The target is the chaperone NapD from Oryzomicrobium, possibly just one domain of it, and the binder is a nanobody.

Target sequence: MNLASLVVRAQPAKMAVLRDALLAIPGTEIHAETEDGRMIVTLEDTPEQPVSAALTRVQQLEPVICVTLAYEHTEIEAASADASPLSAAAPASGATPESARKIQEA

Starting nanobody: EVKLVESGGGLVQPGGSLRLSCAASGSISNFLAIGWYRQTPGKQRDLVADIFPGDITKYGDSVKGRFTISRDNTKNTVYLQMNSLKPEDTAVYYCYGRSYRGVEYWGQGTQVTVSS

Here is the predicted structure of the unmutated complex.
């Protein structure tokens, strides 16, 4: 399970809006706030949303000035996945299936 | 696995000062929060002071301006400087830590008594 801890900076007047928006993101917890617009936040994976997507959503929230990553844990299941490089044989979706289709149609 | 061990408690006269120490058996840089709570008999534990990444601190209202939390990451130790002590500060003081993974750690507690 992946986890990230952030220091989120926002304008002080927007902290209530920021809090409500953060609490709507799955896997998000708020631990502390300051009067000068800093907030300590953790993100963790959920079945609905990975930490990477949650982090992007936080960075895009209108009240947010910037985000600093204070801690990150990436769980690696790689022992079995790295031992099977063929399991990653499917290329990115940008691979051109058109060339494959032309070969098959020929 | 981190153990938290408090020291520095004792008996002091009103207006006096004490410095509590909390030694951690592991790196405190792995903590989301570390600090102090206190408890009087029959009451819940109350926040005294916390310190977070970026040296963001929180204090309980009754101690703000009199108590100062600090840390020394090279010694894995958190300190609470308590000045202008009052009889109402009499309590058991617990070191508290929360790791980034959400694991909570509590020390054994050290008694602080402020009395004439």
């Amino acid at each position: 399970m992946n986890l990230a801890s952030l220091v989120v900076r926002a304008q002080p007047a927007k902290m209530a809006v920021l809090r409500d928006a953060l609490l709507a993101i799955p896997g998000t917890e708020i631990h502390a706030e300051t009067e000068d617009g800093r907030m300590i936040v953790t993100l963790e994976d959920t079945p609905e949303q990975p930490v990477s997507a949650a982090l992007t959503r936080v960075q895009q929230l209108e009240p947010v000035i910037c985000v600093t990553l204070a801690y990150e844990h990436t769980e690696i299941e790689a022992a079995s996945a790295d031992a099977s490089p063929l399991s990653a044989a499917a290329p990115a979706s940008g691979a051109t299936p058109e060339s494959a289709r032309k070969i098959q149609e020929a | 696995e981190v153990k938290l061990v408090e020291s520095g408690g004792g008996l002091v006269q009103p207006g006096g000062s004490l410095r509590l120490s909390c030694a951690a058996s592991g790196s405190i840089s792995n903590f989301l929060a570390i600090g102090w709570y206190r408890q009087t008999p029959g009451k819940q534990r109350d926040l005294v002071a916390d310190i977070f990444p970026g040296d963001i601190t929180k204090y309980g209202d009754s101690v703000k301006g009199r108590f100062t939390i600090s840390r020394d990451n090279t010694k894995n130790t958190v300190y609470l400087q308590m000045n202008s002590l009052k009889p109402e500060d009499t309590a058991v003081y617990y070191c508290y830590g929360r790791s980034y993974r959400g694991v909570e750690y509590w020390g054994q507690g050290t008694q602080v008594t402020v009395s004439s």

The site lies on the target's strands, where Leu3, Val7, Ala32, Ile40, Ala70 and Tyr71 mix with polar Ser5, His31, Thr34, Thr42, Thr68 and His73, and charged Arg9 and Arg38. Numbering is sequential along each chain, not by an antibody scheme.

All structures and binding outcomes here are computed, and none comes from an assay. Each variant makes swaps in the template, the best binder so far, and replaces it only if predicted to be better. The first template is the starting nanobody, which cannot be placed reliably on the target.

What is the expected effect of Ala33→Ser/Arg98→Lys/Tyr100→Phe on binding?

Result: Little or none is expected, so the swaps are dropped. Phe100, in the binder's CDR3 loop, rests against the target's Ser5 and Tyr71, while Ser33 in CDR1 and Lys98 in CDR3 find no lasting partner. The contacts do not explain why the ring brings no gain.

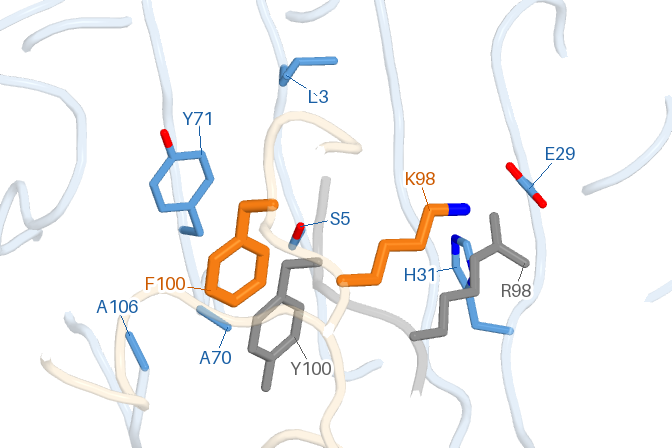
Tyr100→Phe and Arg98→Lys near the target's Ser5, Glu29 and Tyr71, with old side chains gray, new ones orange and target residues blue. Here and below, any dashes link polar atoms that lie close in one sampled model; the text counts only contacts that most of the models share.

Is the target predicted to be bound less tightly after Leu32→Tyr/Ile56→Asp/Arg101→Val?

Result: Yes, less tightly in the model. The swaps put a hydroxyl-bearing ring in CDR1 and an acid in CDR2, and remove a positive charge from CDR3. Neither variant nor template settles into a reliable position, so no contacts explain the decline.

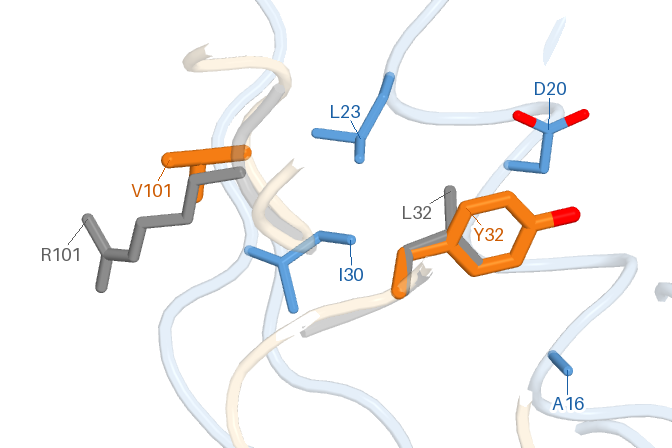
Arg101→Val and Leu32→Tyr with the target's Ala16, Asp20, Leu23 and Ile30, the old binder overlaid on the new pose.

What does Ile56→Glu/Lys58→His do to predicted affinity?

Result: It lowers the predicted affinity. Both swaps make CDR2 more negative, and the binder's placement remains uncertain. An acid at 56 has now appeared in two poorer variants, though never alone.

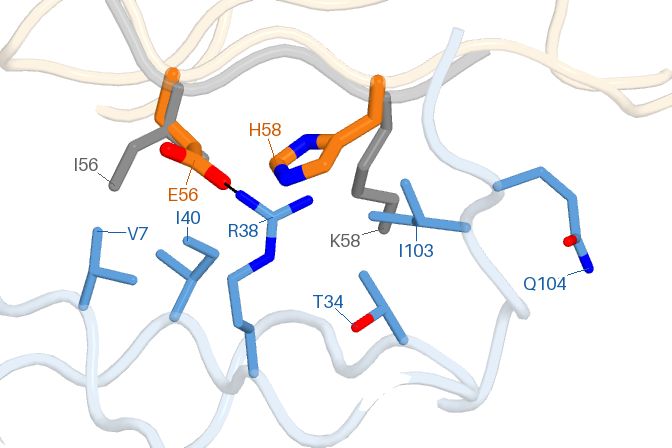
Ile56→Glu and Lys58→His with the target's Thr34, Arg38 and Ile40, the old binder overlaid on the new pose.

Does Ser29→Pro/Ile56→Val compromise modelled binding?

Result: It doesn't; it strengthens modelled binding, and this variant becomes the template. The binder now takes a definite position, with Val56 against the target's Arg38 and Ile40. Valine is still hydrophobic but one carbon smaller, which may fit better. Pro29 has no stable target contact but could stiffen CDR1, so either swap may be responsible.

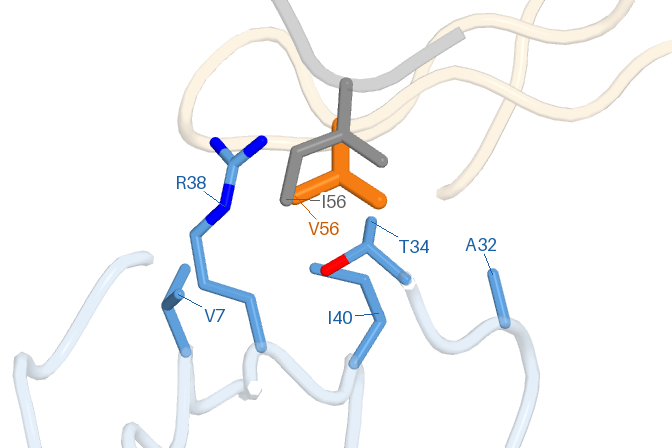
Ile56→Val beside the target's Thr34, Arg38 and Ile40.

With Leu32→Phe/Arg98→Lys/Tyr100→Phe, is the target expected to be held more firmly than by the template?

Result: Yes, more firmly in the prediction, and all three swaps enter the template. Leu32 met only the target's His31, whereas the broader Phe32 ring also covers Ser5, Ile40 and Thr42. Phe100 keeps the target's Ser5 and Tyr71 but leaves Leu3, and Lys98 gives up the arginine's salt bridge to the target's Glu29.

Elsewhere, the binder's Arg101 reaches the target's Tyr71 and His73, while the binder's Asn30 leaves Tyr71. Wider packing plausibly outweighs the lost salt bridge, though this variant cannot divide the credit.

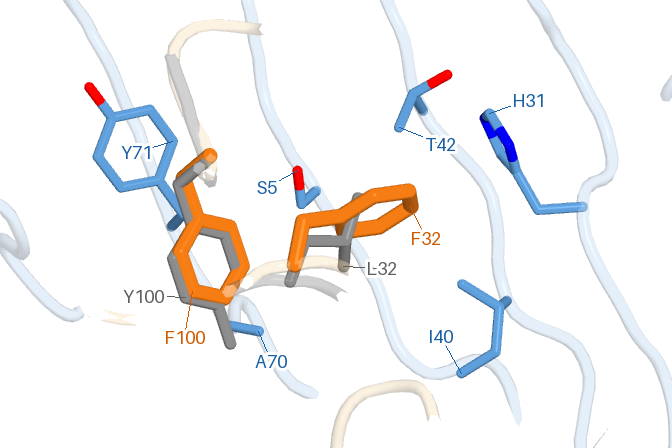
Tyr100→Phe and Leu32→Phe with the target's Ser5, His31, Ile40 and Tyr71, the old binder overlaid on the new pose.

Does Phe32→Leu/Phe52→Trp/Arg101→Thr make the predicted association less stable?

Result: Yes, the modelled association is far less stable, with no dependable binding position left. In the template, Phe52 of CDR2 lies on the target's His31, Ala32 and Ile40, sharing two partners with Phe32. Shrinking one ring's position and enlarging the other may spoil that joint fit, and threonine may be too short to replace Arg101.

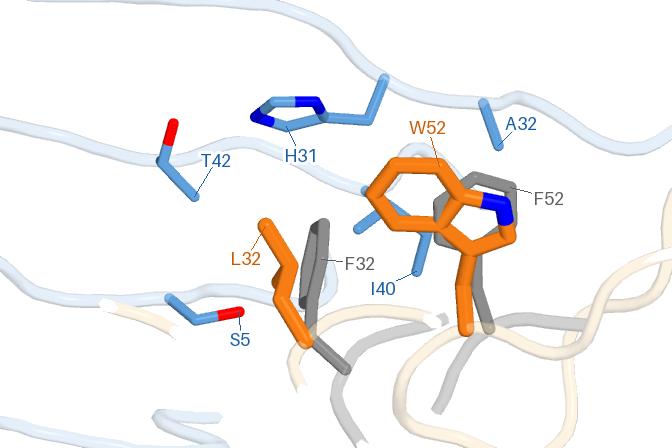
Phe32→Leu and Phe52→Trp beside the target's His31, Ala32, Ile40 and Thr42.

How is Gly54→Glu expected to affect binding?

Result: It is expected to enhance binding, and Glu54 joins the template. This CDR2 residue keeps the hydrogen bond from its backbone to the target's Arg38 and adds a side chain that lies against the target's Val7. That added packing is the likely benefit. An acid might also suit the nearby target arginines, but no salt bridge is seen.

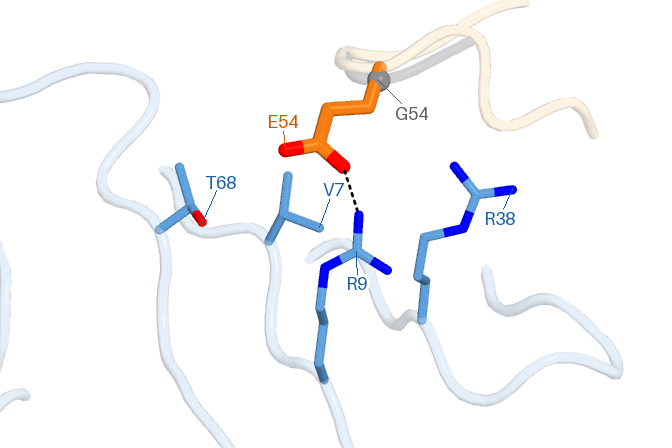
Gly54→Glu among the target's Val7, Arg9, Arg38 and Thr68.

Will the modelled grip on the target be looser after Glu54→Gln/Lys58→Trp?

Result: Yes, the predicted grip is much looser. Gln54 preserves the glutamate's contacts. Lys58, however, hydrogen-bonded to the backbone of the target's His31 and leaned on Ala32, and Trp58 only grazes them. The binder shifts, and its Pro53 leaves the target's Ala70. Losing the lysine's slender reach and amino group is the likelier cause, although the lost charge at 54 may contribute.

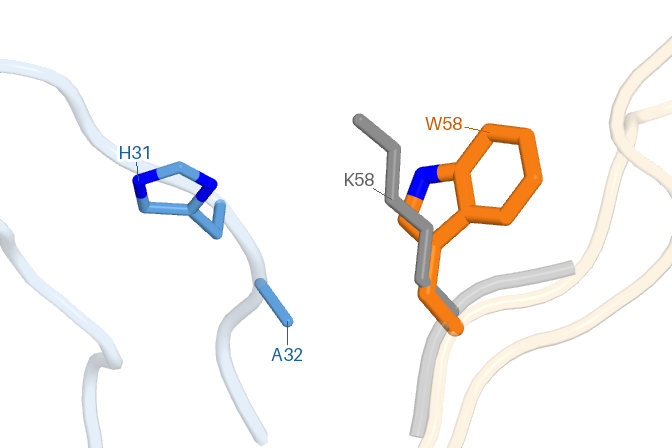
Lys58→Trp with the target's His31 and Ala32, the old binder overlaid on the new pose.

What happens to computed affinity with Phe32→Leu?

Result: Computed affinity falls. Leucine keeps the target's His31 and Thr42 but loses Ser5 and Ile40, and a new contact between the binder's Val56 and the target's Arg38 does not compensate. This lone swap shows that Phe32 matters in its own right, probably because its flat ring spans neighbouring strands.

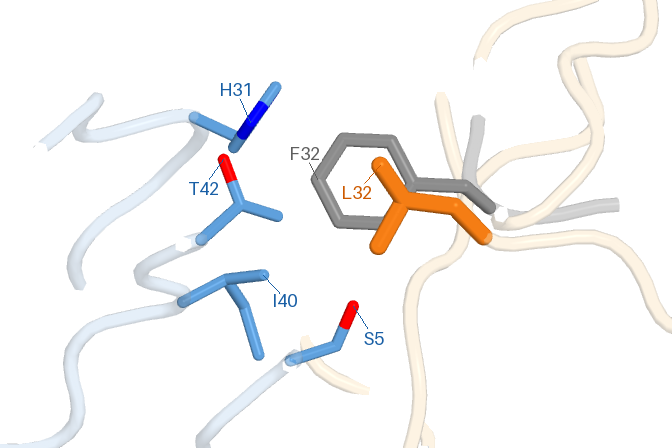
Phe32→Leu beside the target's Ser5, His31, Ile40 and Thr42.

Is predicted binding compromised by Phe32→Tyr/Arg101→Lys?

Result: Yes, predicted binding is badly compromised, and the binder's position becomes uncertain. Both swaps look mild. Yet tyrosine's hydroxyl needs room and a partner where Phe32 fitted, and lysine lacks the flat guanidinium group with which arginine can lie against rings such as the target's Tyr71 and His73. Either could be the cause.

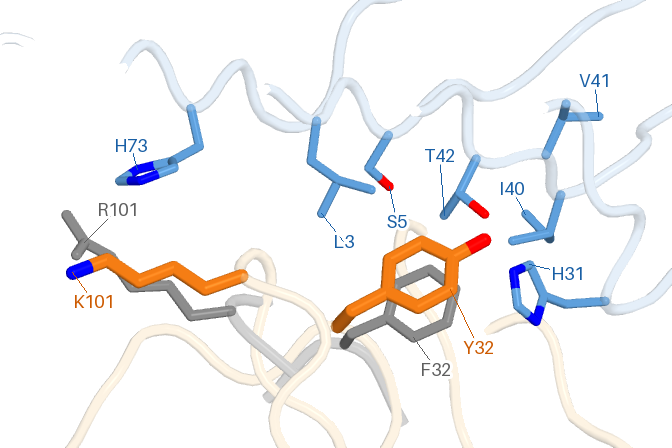
Phe32→Tyr and Arg101→Lys with the target's Ser5, His31, Ile40, Thr42 and His73.

Does Phe32→Leu/Val56→Ile leave the target more firmly bound in the model than the template does?

Result: No, far less firmly in the model. Leu32 only brushes the phenylalanine's four partners. Ile56 keeps the target's Thr34 and Ile40, where Val56 now sits, and adds Arg38. The drop exceeds that for Phe32→Leu alone, suggesting that extra bulk at 56 hinders seating despite the added contact.

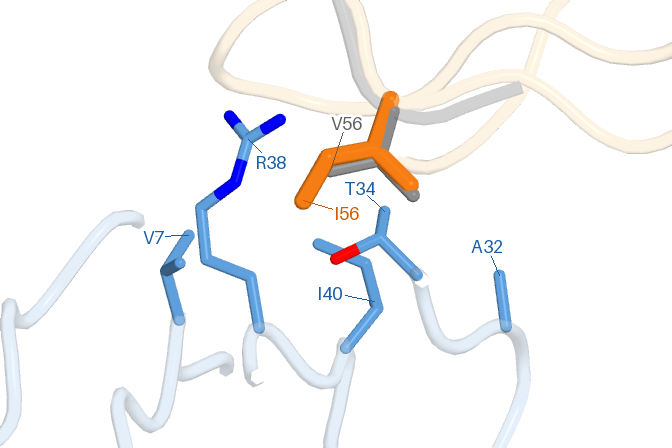
Val56→Ile beside the target's Thr34, Arg38 and Ile40.

Is the complex predicted to be less stable with Val56→Leu/Arg101→Ser?

Result: Yes, it is predicted to be much less stable, with no clear placement. Leucine may crowd the spot between the target's Thr34 and Ile40, while serine probably cannot reach the target's Tyr71 and His73. The two effects cannot be separated.

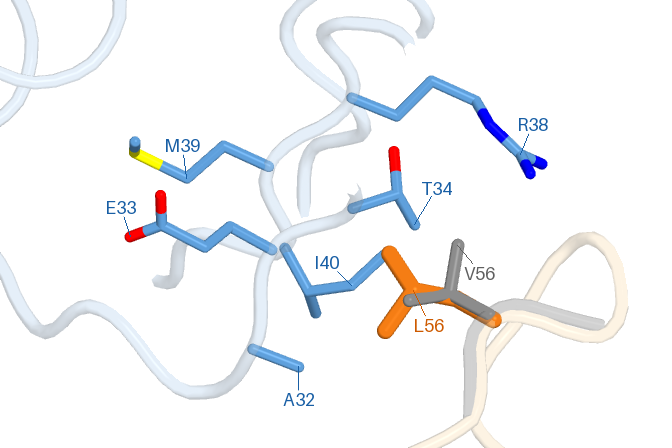
Val56→Leu near the target's Thr34, Arg38 and Ile40, the variant overlaid on the template's pose.

What effect should Pro53→Lys/Phe100→Met/Arg101→Tyr be expected to have on binding?

Result: It is expected to diminish binding greatly, and the binder cannot be placed with confidence. Pro53 sat on the target's Ile40 and Ala70, a nonpolar patch that seems ill suited to a long, charged lysine. Both CDR3 residues that met the target's Tyr71 change too, so no single swap can be blamed.

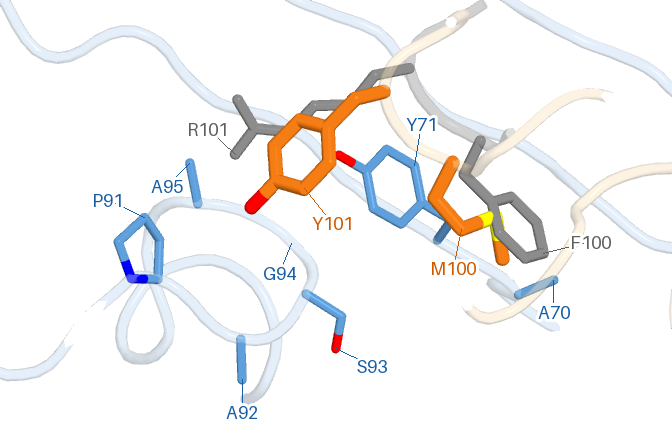
Arg101→Tyr and Phe100→Met near the target's Ala70 and Tyr71, the variant overlaid on the template's pose.

Will the target be held less tightly in the prediction after Phe100→Leu?

Result: Yes, far less tightly in the prediction. Leucine still touches the target's Tyr71 but loses Ser5, and the binder shifts. Being hydrophobic is apparently not enough here, and a ring's length and flat face are probably needed to bridge the two residues.

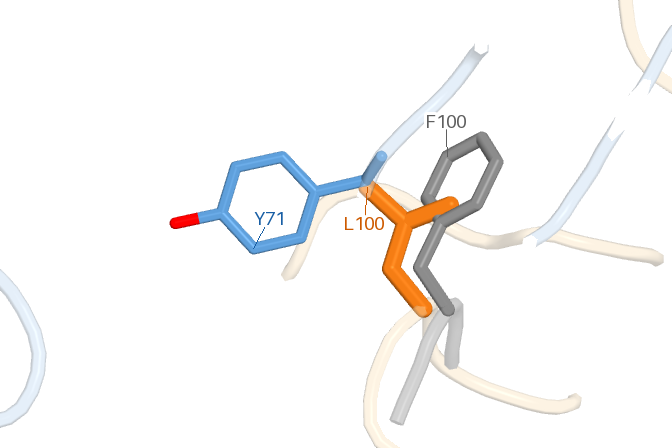
Phe100→Leu with the target's Tyr71, the old binder overlaid on the new pose.

What does Phe32→Asn/Glu54→Trp/Arg101→Gln do to modelled affinity?

Result: Modelled affinity drops sharply, and no trustworthy arrangement remains. Small, polar asparagine replaces the ring on the target's His31 and Ile40, bulky tryptophan replaces the glutamate by the target's Val7, and position 101 loses its charge. Any of these could unseat the binder.

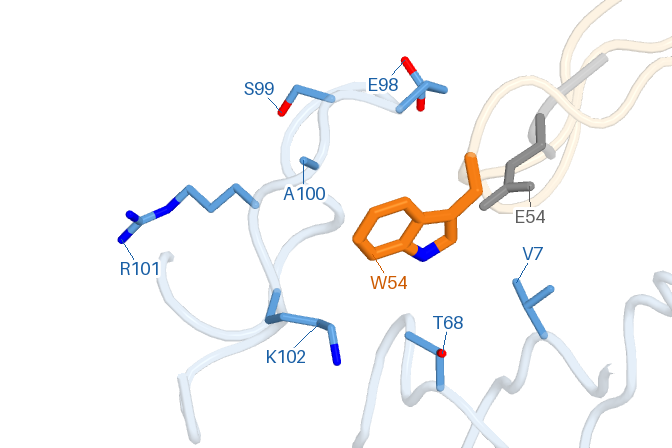
Glu54→Trp with the target's Val7, Thr68 and the stretch from Glu98 to Lys102.

Does Pro29→Ser/Glu54→Gly/Val56→Ile compromise computed binding?

Result: Yes, computed binding weakens when these three starting residues return. Gly54 loses the target's Val7 and keeps only faint contact with Arg38, consistent with the earlier gain from glutamate. Ile56 again adds the target's Arg38 without rescuing the variant. Neither residue at 29 steadily meets the target, so its role stays unresolved.

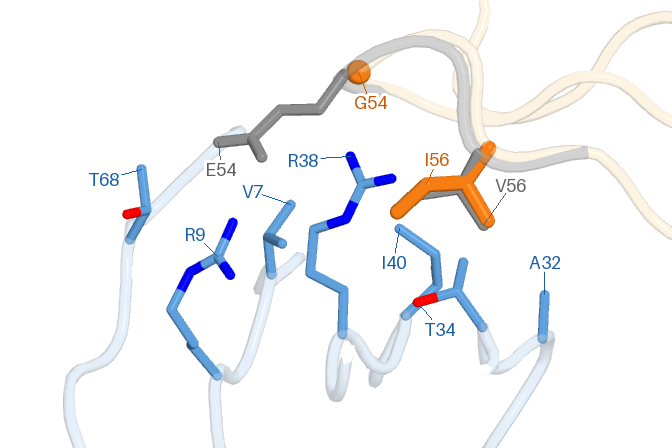
Val56→Ile and Glu54→Gly among the target's Val7, Thr34, Arg38 and Ile40.

Is the target expected to be bound more firmly with Pro53→Trp/Glu54→Gln than with the template?

Result: No, the expected hold is much weaker. Trp53 keeps the target's Ile40 and Ala70 and spreads onto Ser5, Leu6 and Val7. Gln54 touches the target's Val7 and Ile40, but its backbone hydrogen bond to Arg38 is gone. More contact need not mean a better fit: replacing rigid proline with a large ring may distort the CDR2 turn, though the glutamine may share the blame.

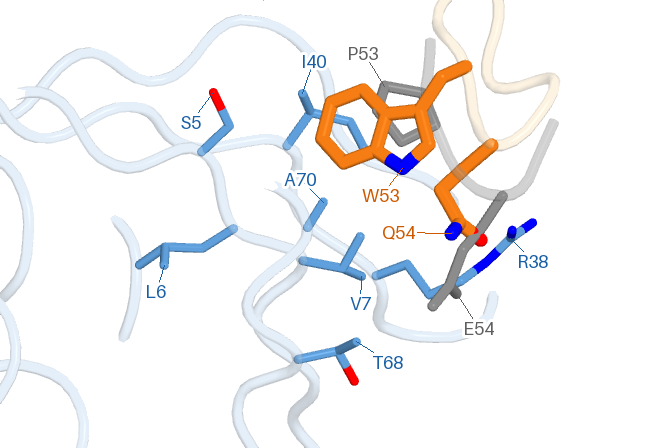
Pro53→Trp and Glu54→Gln among the target's Ser5, Val7, Arg38, Ile40 and Ala70.

Does Asn30→Gln/Phe32→Trp/Phe52→Val destabilize the modelled association?

Result: Yes, it is predicted to become far less stable, and the binder's position is unresolved. Asn30 had no steady partner, so suspicion falls on the two phenylalanines sharing the target's His31 and Ile40. Tryptophan may be too large at 32, and valine too small at 52.

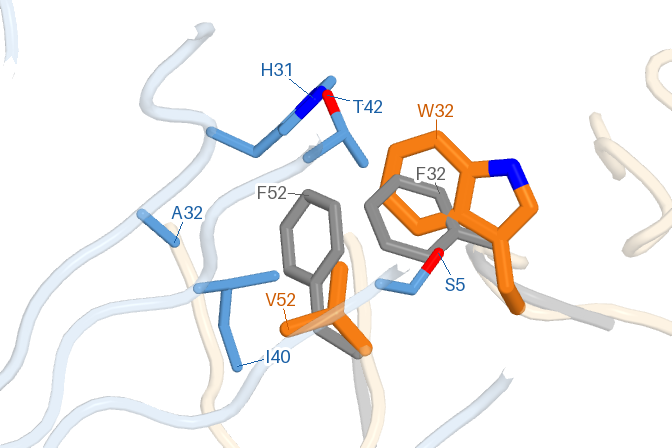
Phe32→Trp and Phe52→Val near the target's His31, Ala32 and Ile40, the variant overlaid on the template's pose.

What is the expected effect of Phe52→Gly on binding?

Result: Binding is expected to fall steeply. This swap alone strips away the ring covering the target's His31, Ala32 and Ile40, and the binder no longer finds a convincing position. Phe52 appears to be an anchor, though glycine may also loosen the loop.

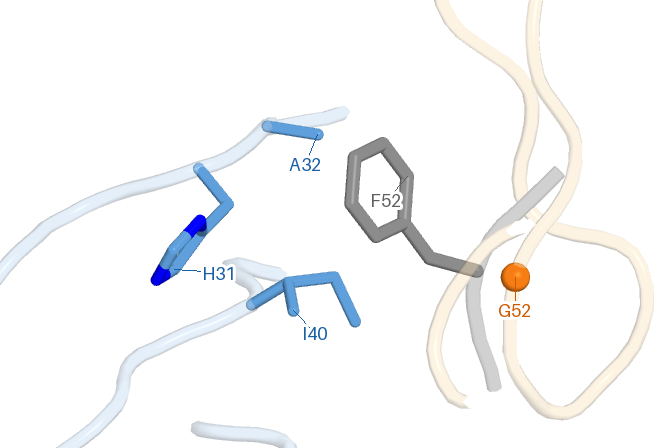
Phe52→Gly near the target's His31, Ala32 and Ile40, the variant overlaid on the template's pose.

The best design overall carries Ser29→Pro/Leu32→Phe/Gly54→Glu/Ile56→Val/Arg98→Lys/Tyr100→Phe. It is predicted to bind far better than the start, with moderate confidence in its interface.

Its sequence is: EVKLVESGGGLVQPGGSLRLSCAASGSIPNFFAIGWYRQTPGKQRDLVADIFPEDVTKYGDSVKGRFTISRDNTKNTVYLQMNSLKPEDTAVYYCYGKSFRGVEYWGQGTQVTVSS

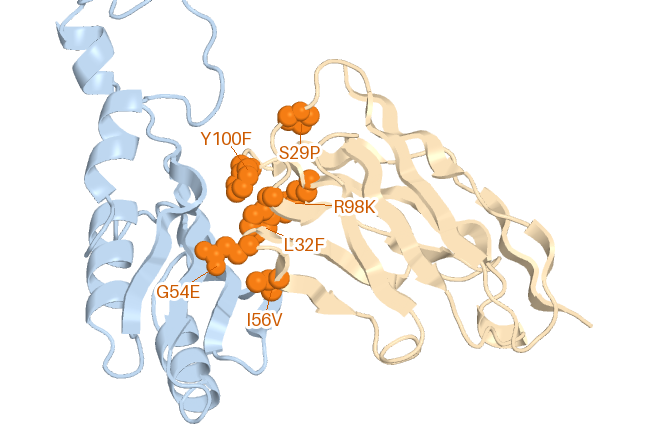
The whole final complex, with the target pale blue, the binder pale orange and side chains that differ from the start as orange spheres.

For this target, the predictions favor three phenylalanines on the binder, each supported by a single swap. Phe32 and Phe52 share the target's His31 and Ile40, and Phe100 bridges the target's Ser5 and Tyr71. They also favor Glu54 over glycine, lying on the target's Val7 with its backbone bonded to Arg38.

On weaker evidence from combined swaps, they favor compact Pro53 and Val56 around the target's Ile40, Lys58 reaching the backbone of the target's His31, and Arg101 against the target's Tyr71 and His73. The value of the binder's Pro29 and Lys98 is unsettled. The predictions advise against trading the three rings for smaller side chains and, more tentatively, against larger residues at binder positions 32, 52, 53, 56 or 58, even when the added bulk touches more of the target.